Designing a minibinder against thioredoxin

How does a small helical protein grip a surface where oily and charged groups sit side by side? This site on thioredoxin from 16SrIV mixes tryptophan, phenylalanine and proline rings with threonines, aspartates and lysines. Covering nonpolar atoms is generally favorable, but covering polar ones strips away water whose hydrogen bonds need replacing.

The target sequence: MINNNKQKDFTDIQEIINNKKLILIDFYANWCNPCKKLSPILDKVAKKENIELIKIDIDKYPTLTAKQNITNFPTLVLFKNGKEIARKIGFQNYEEIILFLNNYK

The starting binder, 85 residues long: QDPLWREIQEIMIDYFRAAMGQRGDASEENRRQRRELLRALQRARSEAELREAIEKYAGRSREMARLVRALRRIYRELEEEARAQ

Here is the predicted structure of the unmutated complex.
């Protein structure tokens, strides 16, 4: 969760993922019902899989969102060693997210 | 070759297209206003026209105000980024 790190003007994803071995980024909106359903599922998955999870509010970070070519919400983007290795667009249930992560661990 | 406001325009269009397509509570009037703003962003031929398009829609609804605030933030962030370089 980025909201506690002061409202910095993040416009480049590298400011978030630099020096991270494996990190899951959730691009979401507060007005997006599938995003609201996904959020608690992601919390459970991140704890179960012991993976770092950061949720990015697209209304607070619109430049960052646009630069990442996010076209629909929610979108999960998986970064490994500073590089995007995969993404999933749309709602995903618990089992789908587990499978997604296991393909790249 | 591309002035800064054109880069801002492109980023705004990308953000707006993504954000406008997924509002689950959109009325017909809200959808029409969002399409009108998108078209105005696409048609802008100057920084002045781009700013005018954004401000024309700022007061139309709560949803439009939220979108307009995000567009204004893009403008500010990219201007600050350019001046820092």
């Amino acid at each position: 969760m980025i909201n506690n790190n002061k409202q910095k003007d993040f416009t480049d994803i590298q400011e978030i993922i630099n020096n991270k071995k494996l990190i899951l980024i959730d691009f979401y909106a507060n007005w997006c019902n599938p995003c609201k359903k996904l959020s608690p599922i992601l919390d459970k998955v991140a704890k179960k899989e012991n993976i770092e999870l950061i949720k990015i509010d697209i209304d607070k970070y619109p430049t960052l969102t646009a630069k990442q070519n996010i076209t629909n919400f929610p979108t999960l983007v998986l970064f490994k060693n500073g590089k995007e290795i995969a993404r999933k667009i749309g709602f995903q249930n618990y089992e789908e997210i587990i499978l997604f992560l296991n393909n790249y661990k | 070759q591309d002035p800064l406001w054109r880069e801002i325009q492109e980023i705004m269009i990308d953000y707006f297209r993504a954000a406008m397509g997924q509002r689950g509570d959109a009325s017909e009037e809200n959808r029409r206003q969002r399409r009108e703003l998108l078209r105005a962003l696409q048609r802008a031929r100057s920084e002045a026209e781009l700013r005018e398009a954004i401000e024309k829609y700022a007061g139309r609804s709560r949803e439009m105000a939220r979108l307009v605030r995000a567009l204004r933030r893009i403008y500010r962030e990219l201007e600050e980024e350019a001046r820092a370089q």

Every structure and outcome here is a prediction, with no measured affinity behind it. The binder meets the target mainly through helices 1 and 4. Each mutant carries swaps in the binder and is compared with the parent, the best design so far.

On helix 1, binder Q22 rests against target W31, N72 and F73, hydrogen bonding to N72 and the F73 backbone. What happens when Q22N shortens it?

Result: The prediction is about level, and the starting design stays the parent. N22 only grazes those residues and target C32, while binder A18 loses target T71 and binder R73 loses its salt bridge to target D9. Glutamine's reach seems dispensable.

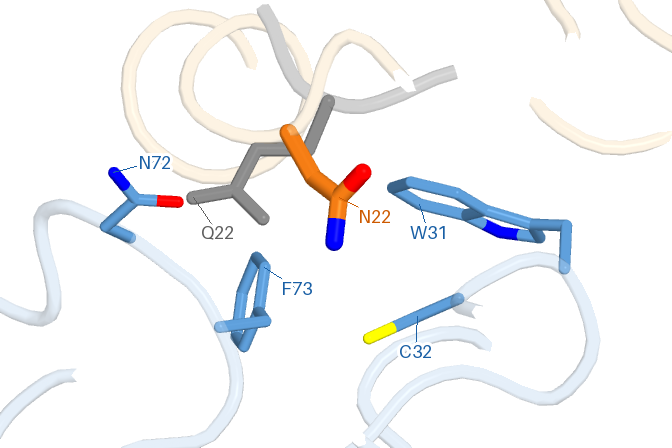
Q22N beside target W31, C32, N72 and F73, with the old side chain gray, the new one orange and target residues blue. Each close-up shows one of several predicted models, with close polar atoms joined by dashes; the text follows the consensus of the predictions, so the two can differ.

Binder I11, also on helix 1, lightly brushes target T63, A66 and K67. What does its isomer do in I11L?

Result: The mutant outperforms the parent in silico and replaces it. L11 settles against target A66 and K67, and binder Y15 gains contact with target T65. Moving the branch away from the backbone may improve the fit in this setting, and leucine also favors helices.

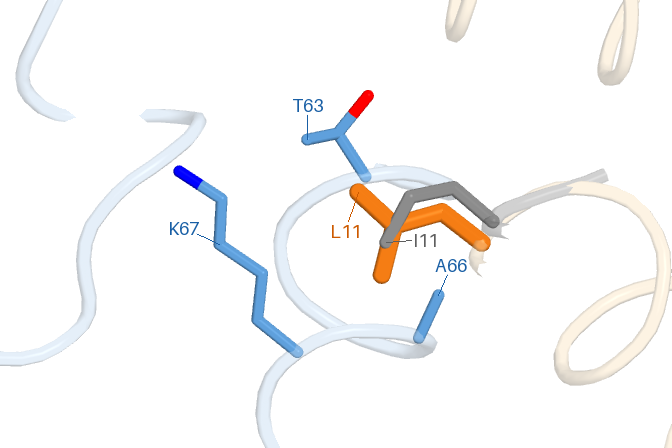
I11L beside target T63, A66 and K67.

Binder L11 now lies against target A66 and K67, while D14, a turn along the helix, has no steady partner. How does L11Y+D14I fare?

Result: It comes out ahead in the prediction, and both swaps carry forward. Y11 keeps leucine's partners, and I14 adds contact with target A66. Alanine's methyl group plausibly suits a hydrocarbon neighbor better than a carboxylate, though neither swap can take the credit alone.

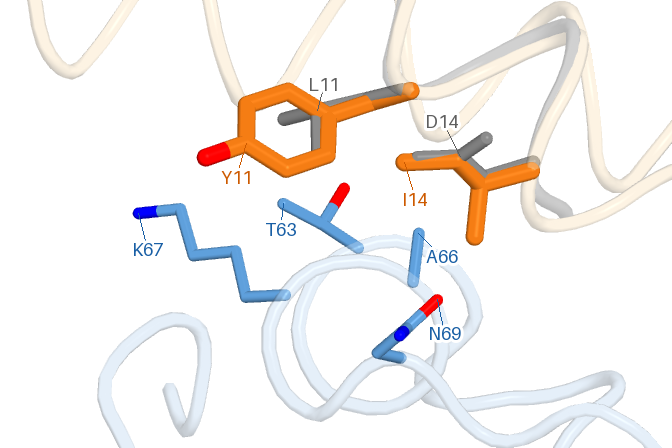
L11Y+D14I beside target T63, A66, K67 and N69.

On helix 4, binder E77 touches target T11 and hydrogen bonds to target T63, which binder L78 also leans against. What do amides do here, in E77Q+L78N?

Result: The pair is predicted to weaken binding and is dropped. Q77 keeps the hydrogen bond and touches target D9 and T11, while N78 hydrogen bonds to T63. That new bond may not repay the lost nonpolar contact and asparagine's poorer helix propensity, but the swaps are not separated.

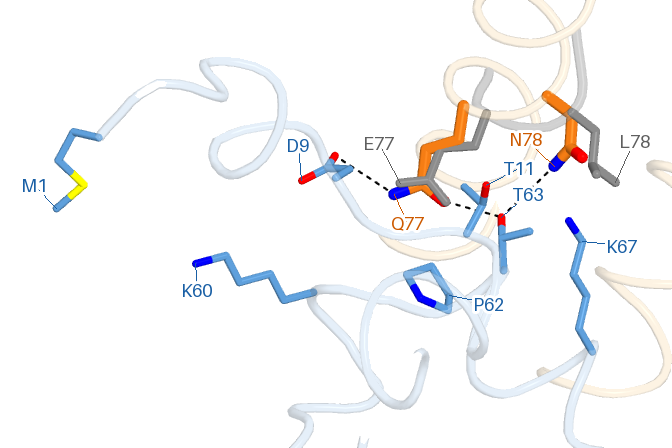
E77Q+L78N with target residues including D9, T11 and T63.

Binder A19 on helix 1 and R23 in the following loop both touch target W31. How does that tryptophan receive A19F+R23M?

Result: This mutant underperforms in silico, so the parent stands. Both new side chains still touch W31, leaving the loss unexplained by contacts. Crowding by the phenyl ring is one possibility.

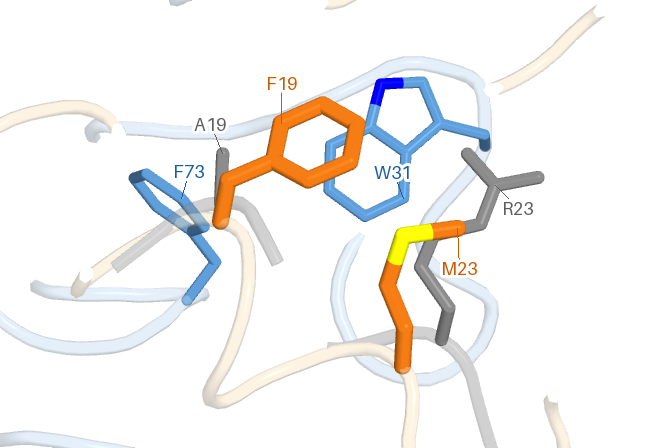
A19F+R23M beside target W31 and F73.

On helix 4, binder R76 has no lasting target contact, while E81 hydrogen bonds to target T11 and forms a salt bridge with target K67. What follows from R76Y+E81Q?

Result: Predicted binding hardly moves, and neither swap is kept. Y76 finds no partner, Q81 hydrogen bonds to T11 and K67, and binder R73 gains a salt bridge to target D9. A neutral hydrogen bonding group appears adequate at 81.

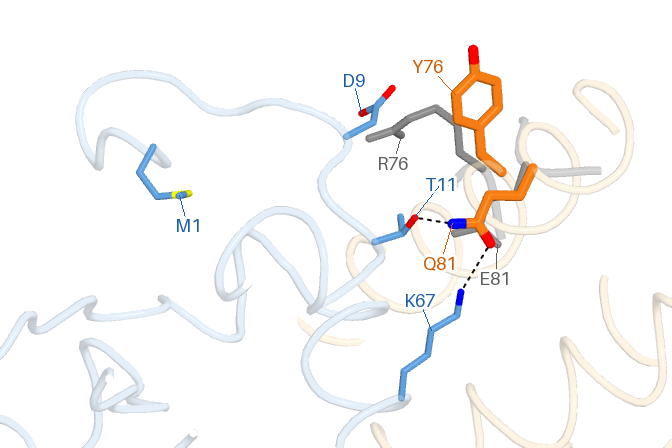
R76Y+E81Q with target M1, D9, T11 and K67.

Binder A70 on helix 4 sets its methyl group against target P62. What does a larger hydrocarbon bring in A70L?

Result: It comes out behind in the prediction, and alanine stays. L70 meets target D59 instead of P62, and binder A19 and R66 both lose target W31. Leucine probably cannot fit where alanine sits and disturbs the neighboring interface.

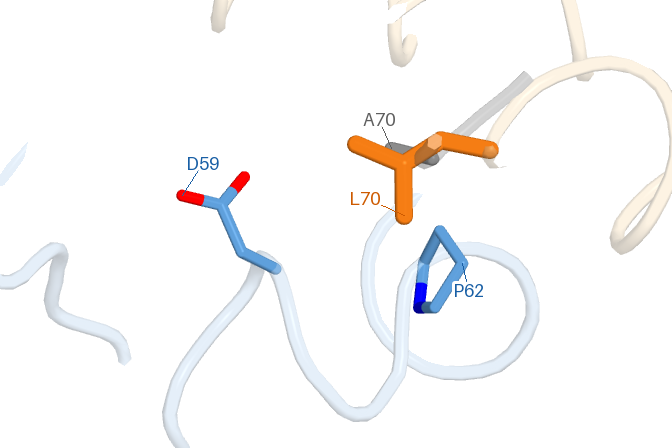
A70L beside target D59 and P62.

Binder Y11 covers target A66 and K67, and binder R23 lies against target W31. Where does Y11Q+R23I land?

Result: It runs about even in silico and is not adopted. Q11 keeps both partners and hydrogen bonds to the K67 backbone, while I23 still touches W31. Binder Y15 gains a hydrogen bond to the target I58 backbone. Both swapped positions seem to accept varied chemistry.

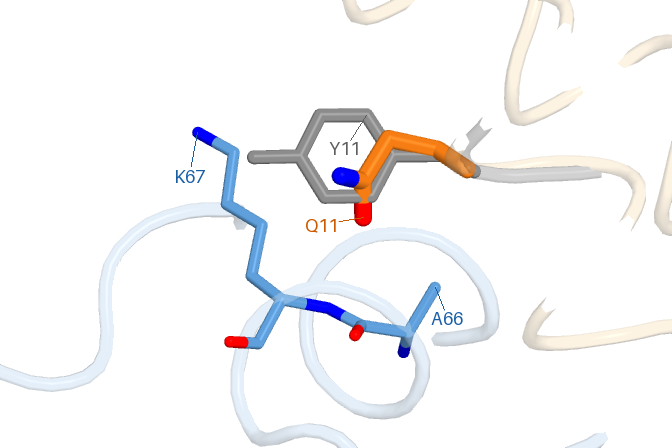
Y11Q beside target A66 and K67.

Suppose binder R23, against target W31, changes shape but keeps its charge. What does R23K do?

Result: The prediction shows little difference, so arginine remains. K23 only skims W31, binder A19 loses that ring, and binder I74 picks up target T63. Close contact from this loop position appears to matter little.

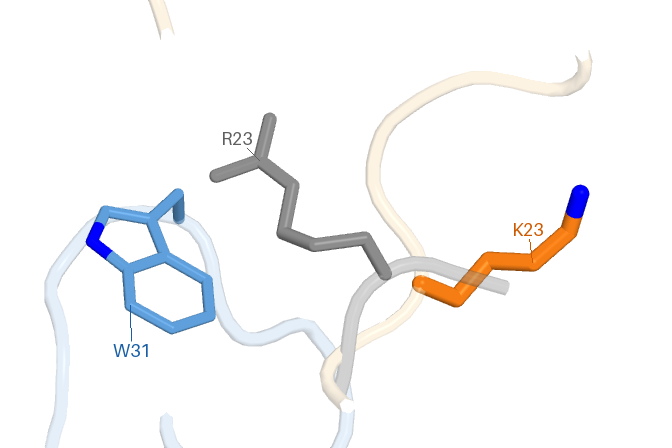
R23K beside target W31.

Binder Y11 touches target A66 and K67, with binder I14 also on A66. How do smaller side chains compare in Y11L+I14A?

Result: The mutant underperforms in silico and is set aside. L11 holds both partners, but A14 scarcely reaches A66. This suggests that nonpolar bulk at 14 is useful, although the loss of tyrosine could contribute.

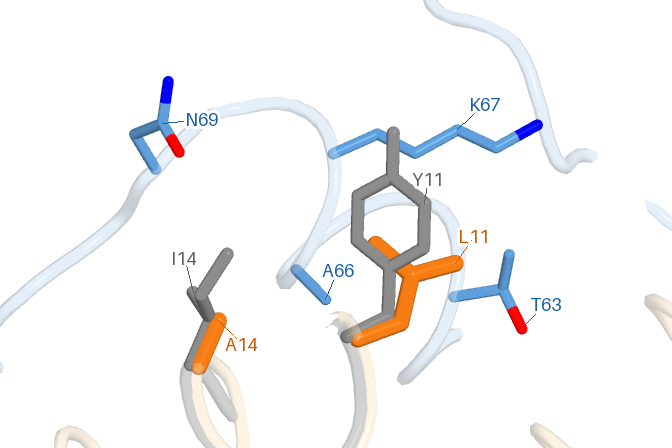
Y11L+I14A with target T63, A66, K67 and N69.

Binder A19 touches target W31, with the acidic target D59 nearby. What comes of the positive charge in A19K?

Result: It is predicted to weaken binding greatly and is discarded. K19 touches W31 and forms a salt bridge with D59, but binder Y15, Q22 and R23 lose their close fit against target I58, F73 and W31, respectively. Making room for lysine apparently costs more than the ion pair returns.

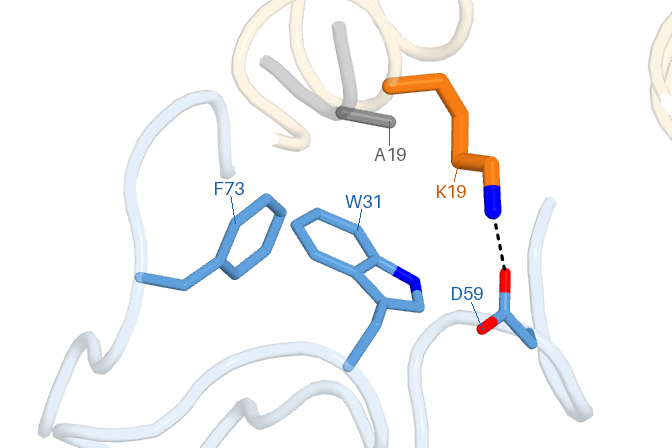
A19K beside target W31, D59 and F73.

Take binder A19 on target W31 again, along with binder E80 on helix 4, which has no steady partner. What about A19R+E80Q?

Result: This pair falls behind in the prediction, leaving the parent in place. R19 touches W31 and forms a salt bridge with target D59, Q80 stays unengaged, and binder R66 loses W31. Phenylalanine, lysine and arginine at 19 all appear in losing mutants, suggesting a size limit, though only lysine is tested alone.

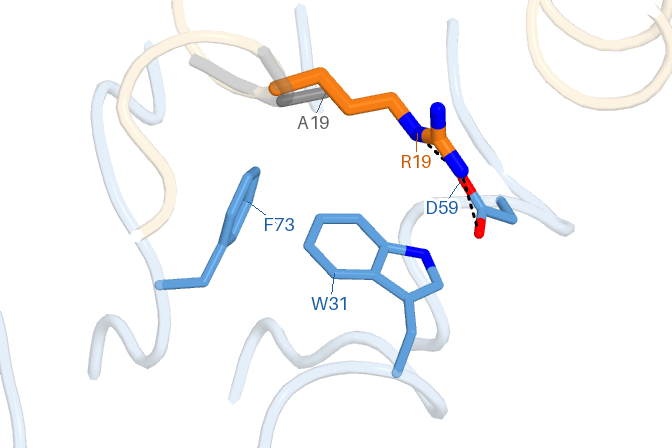
A19R beside target W31, D59 and F73.

Binder Y75 on helix 4 makes no sustained contact with the target. What is the effect of removing its hydroxyl with Y75F?

Result: The two designs are about tied in silico, and tyrosine is retained. F75 does not engage the target either, so the hydroxyl seems unimportant to the interface.

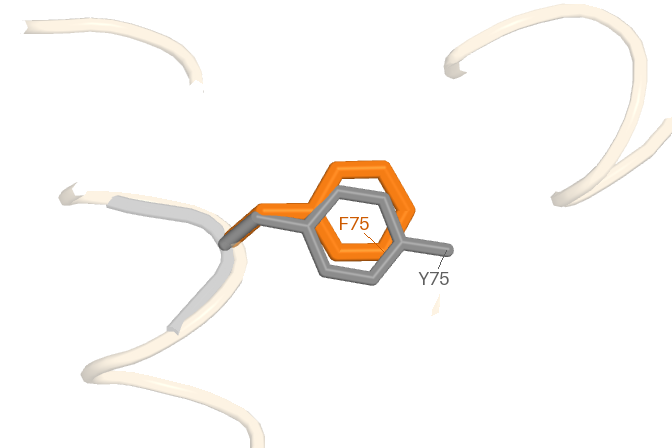
Y75F, with no target residue near enough to draw.

On helix 4, binder R73 and I74 both touch target P62, and R73 hydrogen bonds to the target K60 backbone. How does R73P+I74L turn out?

Result: It comes out far behind in the prediction and is rejected. P73 loses those contacts and merely brushes target T63, while L74 touches P62 and T63. The binder shifts: its Y11 and I14 move toward target F73 and T71, and its Y15 leaves P62. Proline is the likely cause, since it lacks both arginine's reach and the backbone NH that a helix uses.

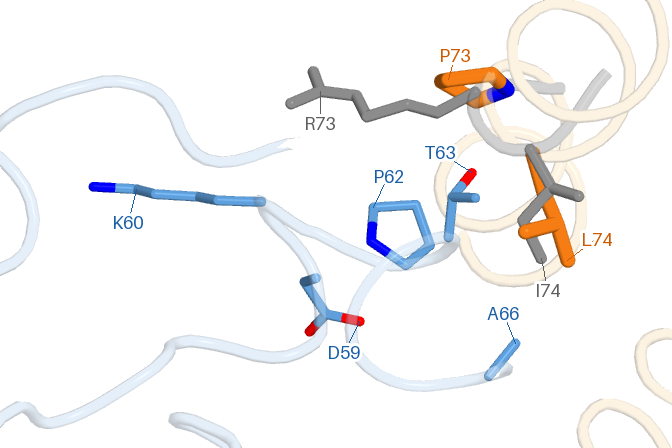
R73P+I74L with target D59, K60, P62, T63 and A66.

Binder Y11 rests on target A66 and K67. Binder Q22 touches target W31, N72 and F73, hydrogen bonding to the F73 backbone. What does Y11I+Q22P give?

Result: Predicted binding is about unchanged, and the parent stays. I11 touches target T63 instead, P22 has no stable contact, and binder A19 loses W31. The contacts do not explain the tie, and isoleucine's earlier disadvantage at 11 may depend on context. Proline may be tolerated because helix 1 ends here.

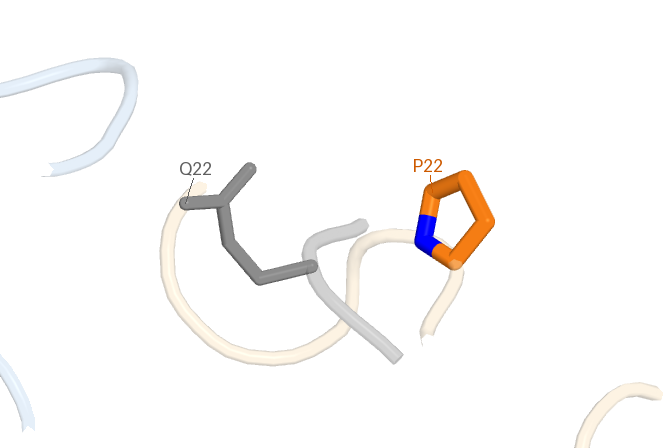
Q22P, with the old binder laid onto the new pose and no target residue near enough to draw.

Binder I74 sits against target P62. What does I74L do by itself?

Result: It roughly matches the parent in silico and is not carried forward. L74 touches P62 and target T63, while binder A70 loses P62 and binder A19 loses target W31. Leucine's tolerance here points to R73P, alone or in combination, as the source of the earlier large loss.

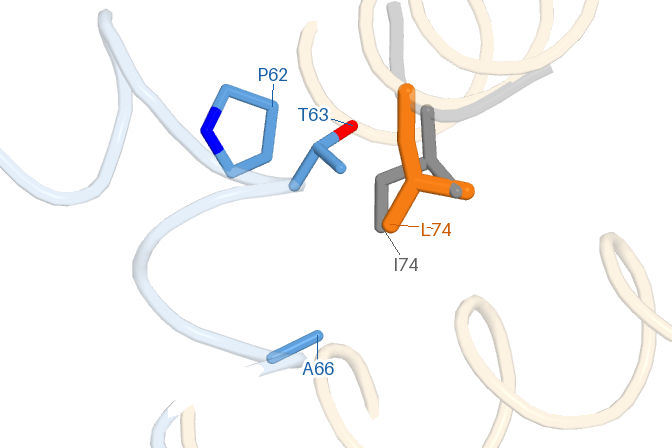
I74L beside target P62, T63 and A66.

Binder R76 has no regular partner on the target. How does a broad aromatic ring fare in R76W?

Result: No clear change emerges in the prediction, and the parent is kept. Like tyrosine before it, W76 makes no steady contact, probably because this position lies outside the binding face.

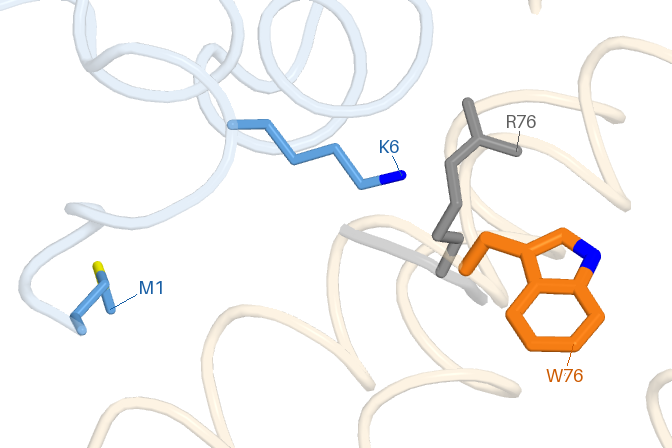
R76W with target M1 and K6.

Binder E80, a turn farther along, likewise lacks a lasting contact. What happens when E80F trades its charge for a ring?

Result: The mutant draws about level in silico and is passed over. F80 finds no stable partner, and binder A19 loses target W31. A nonpolar group presumably offers little without a surface to cover.

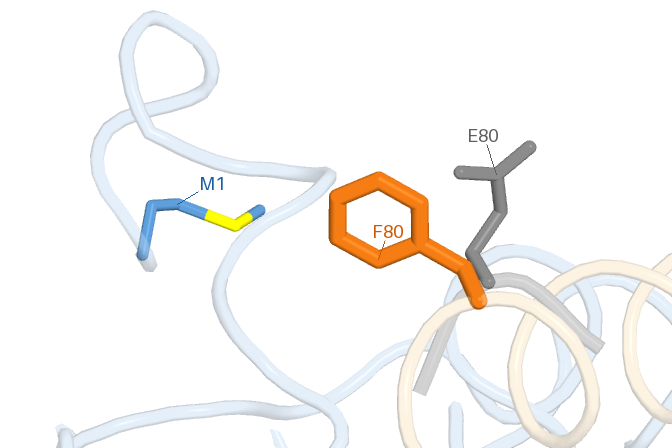
E80F with target M1.

On helix 1, binder Y15 nestles against target I58, P62 and T65 and hydrogen bonds to target D59. How does Y15W compare?

Result: The prediction rates them about alike, so tyrosine stays. W15 keeps P62 and T65 and hydrogen bonds to the I58 backbone instead of D59. Either ring seems able to combine nonpolar contact with a hydrogen bond.

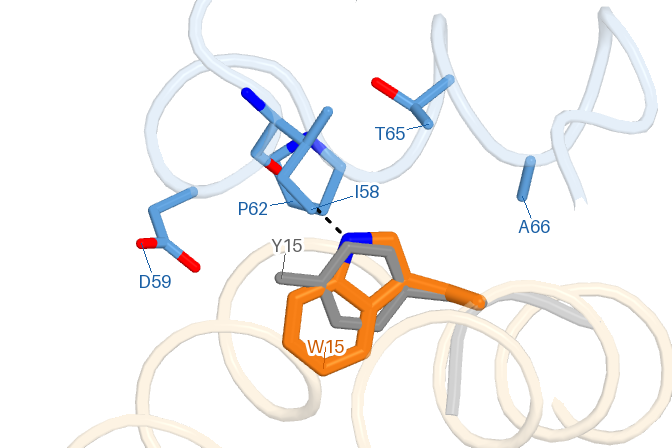
Y15W beside target I58, D59, P62, T65 and A66.

The best design overall carries I11Y+D14I relative to the start, reached through I11L and then L11Y+D14I. It far outperforms the starting binder in silico, and its interface is predicted with confidence.

Its sequence: QDPLWREIQEYMIIYFRAAMGQRGDASEENRRQRRELLRALQRARSEAELREAIEKYAGRSREMARLVRALRRIYRELEEEARAQ

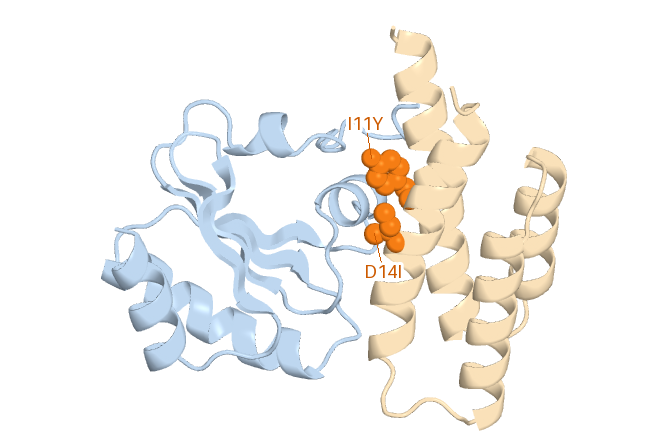
The final complex, with the target pale blue, the binder pale orange and the side chains changed by I11Y+D14I as orange spheres.

So what does this target want from a binder? On helix 1, the predictions favor covering target A66 and K67, with tyrosine at binder position 11 and nonpolar isoleucine at 14, although 11 accepts other side chains. An aromatic hydrogen bond donor at binder 15 suits the patch around target I58, P62 and T65, and binder A18 lies against target T71 and F73. Alanine is favored at binder 19, facing target W31, and at binder 70, facing target P62.

Along helix 4, the predictions favor keeping binder R73 for the target K60 backbone, isoleucine or leucine at 74 for target P62, and the binder pair E77 and L78 for target T63. Glutamate or glutamine at binder 81 serves target T11 and K67. Binder positions 22, 23, 75, 76 and 80 tolerate swaps without evident gain. The predictions disfavor bulk at 19 or 70, even when it brings a salt bridge at 19, as well as the paired amides at 77 and 78 and a proline within helix 4.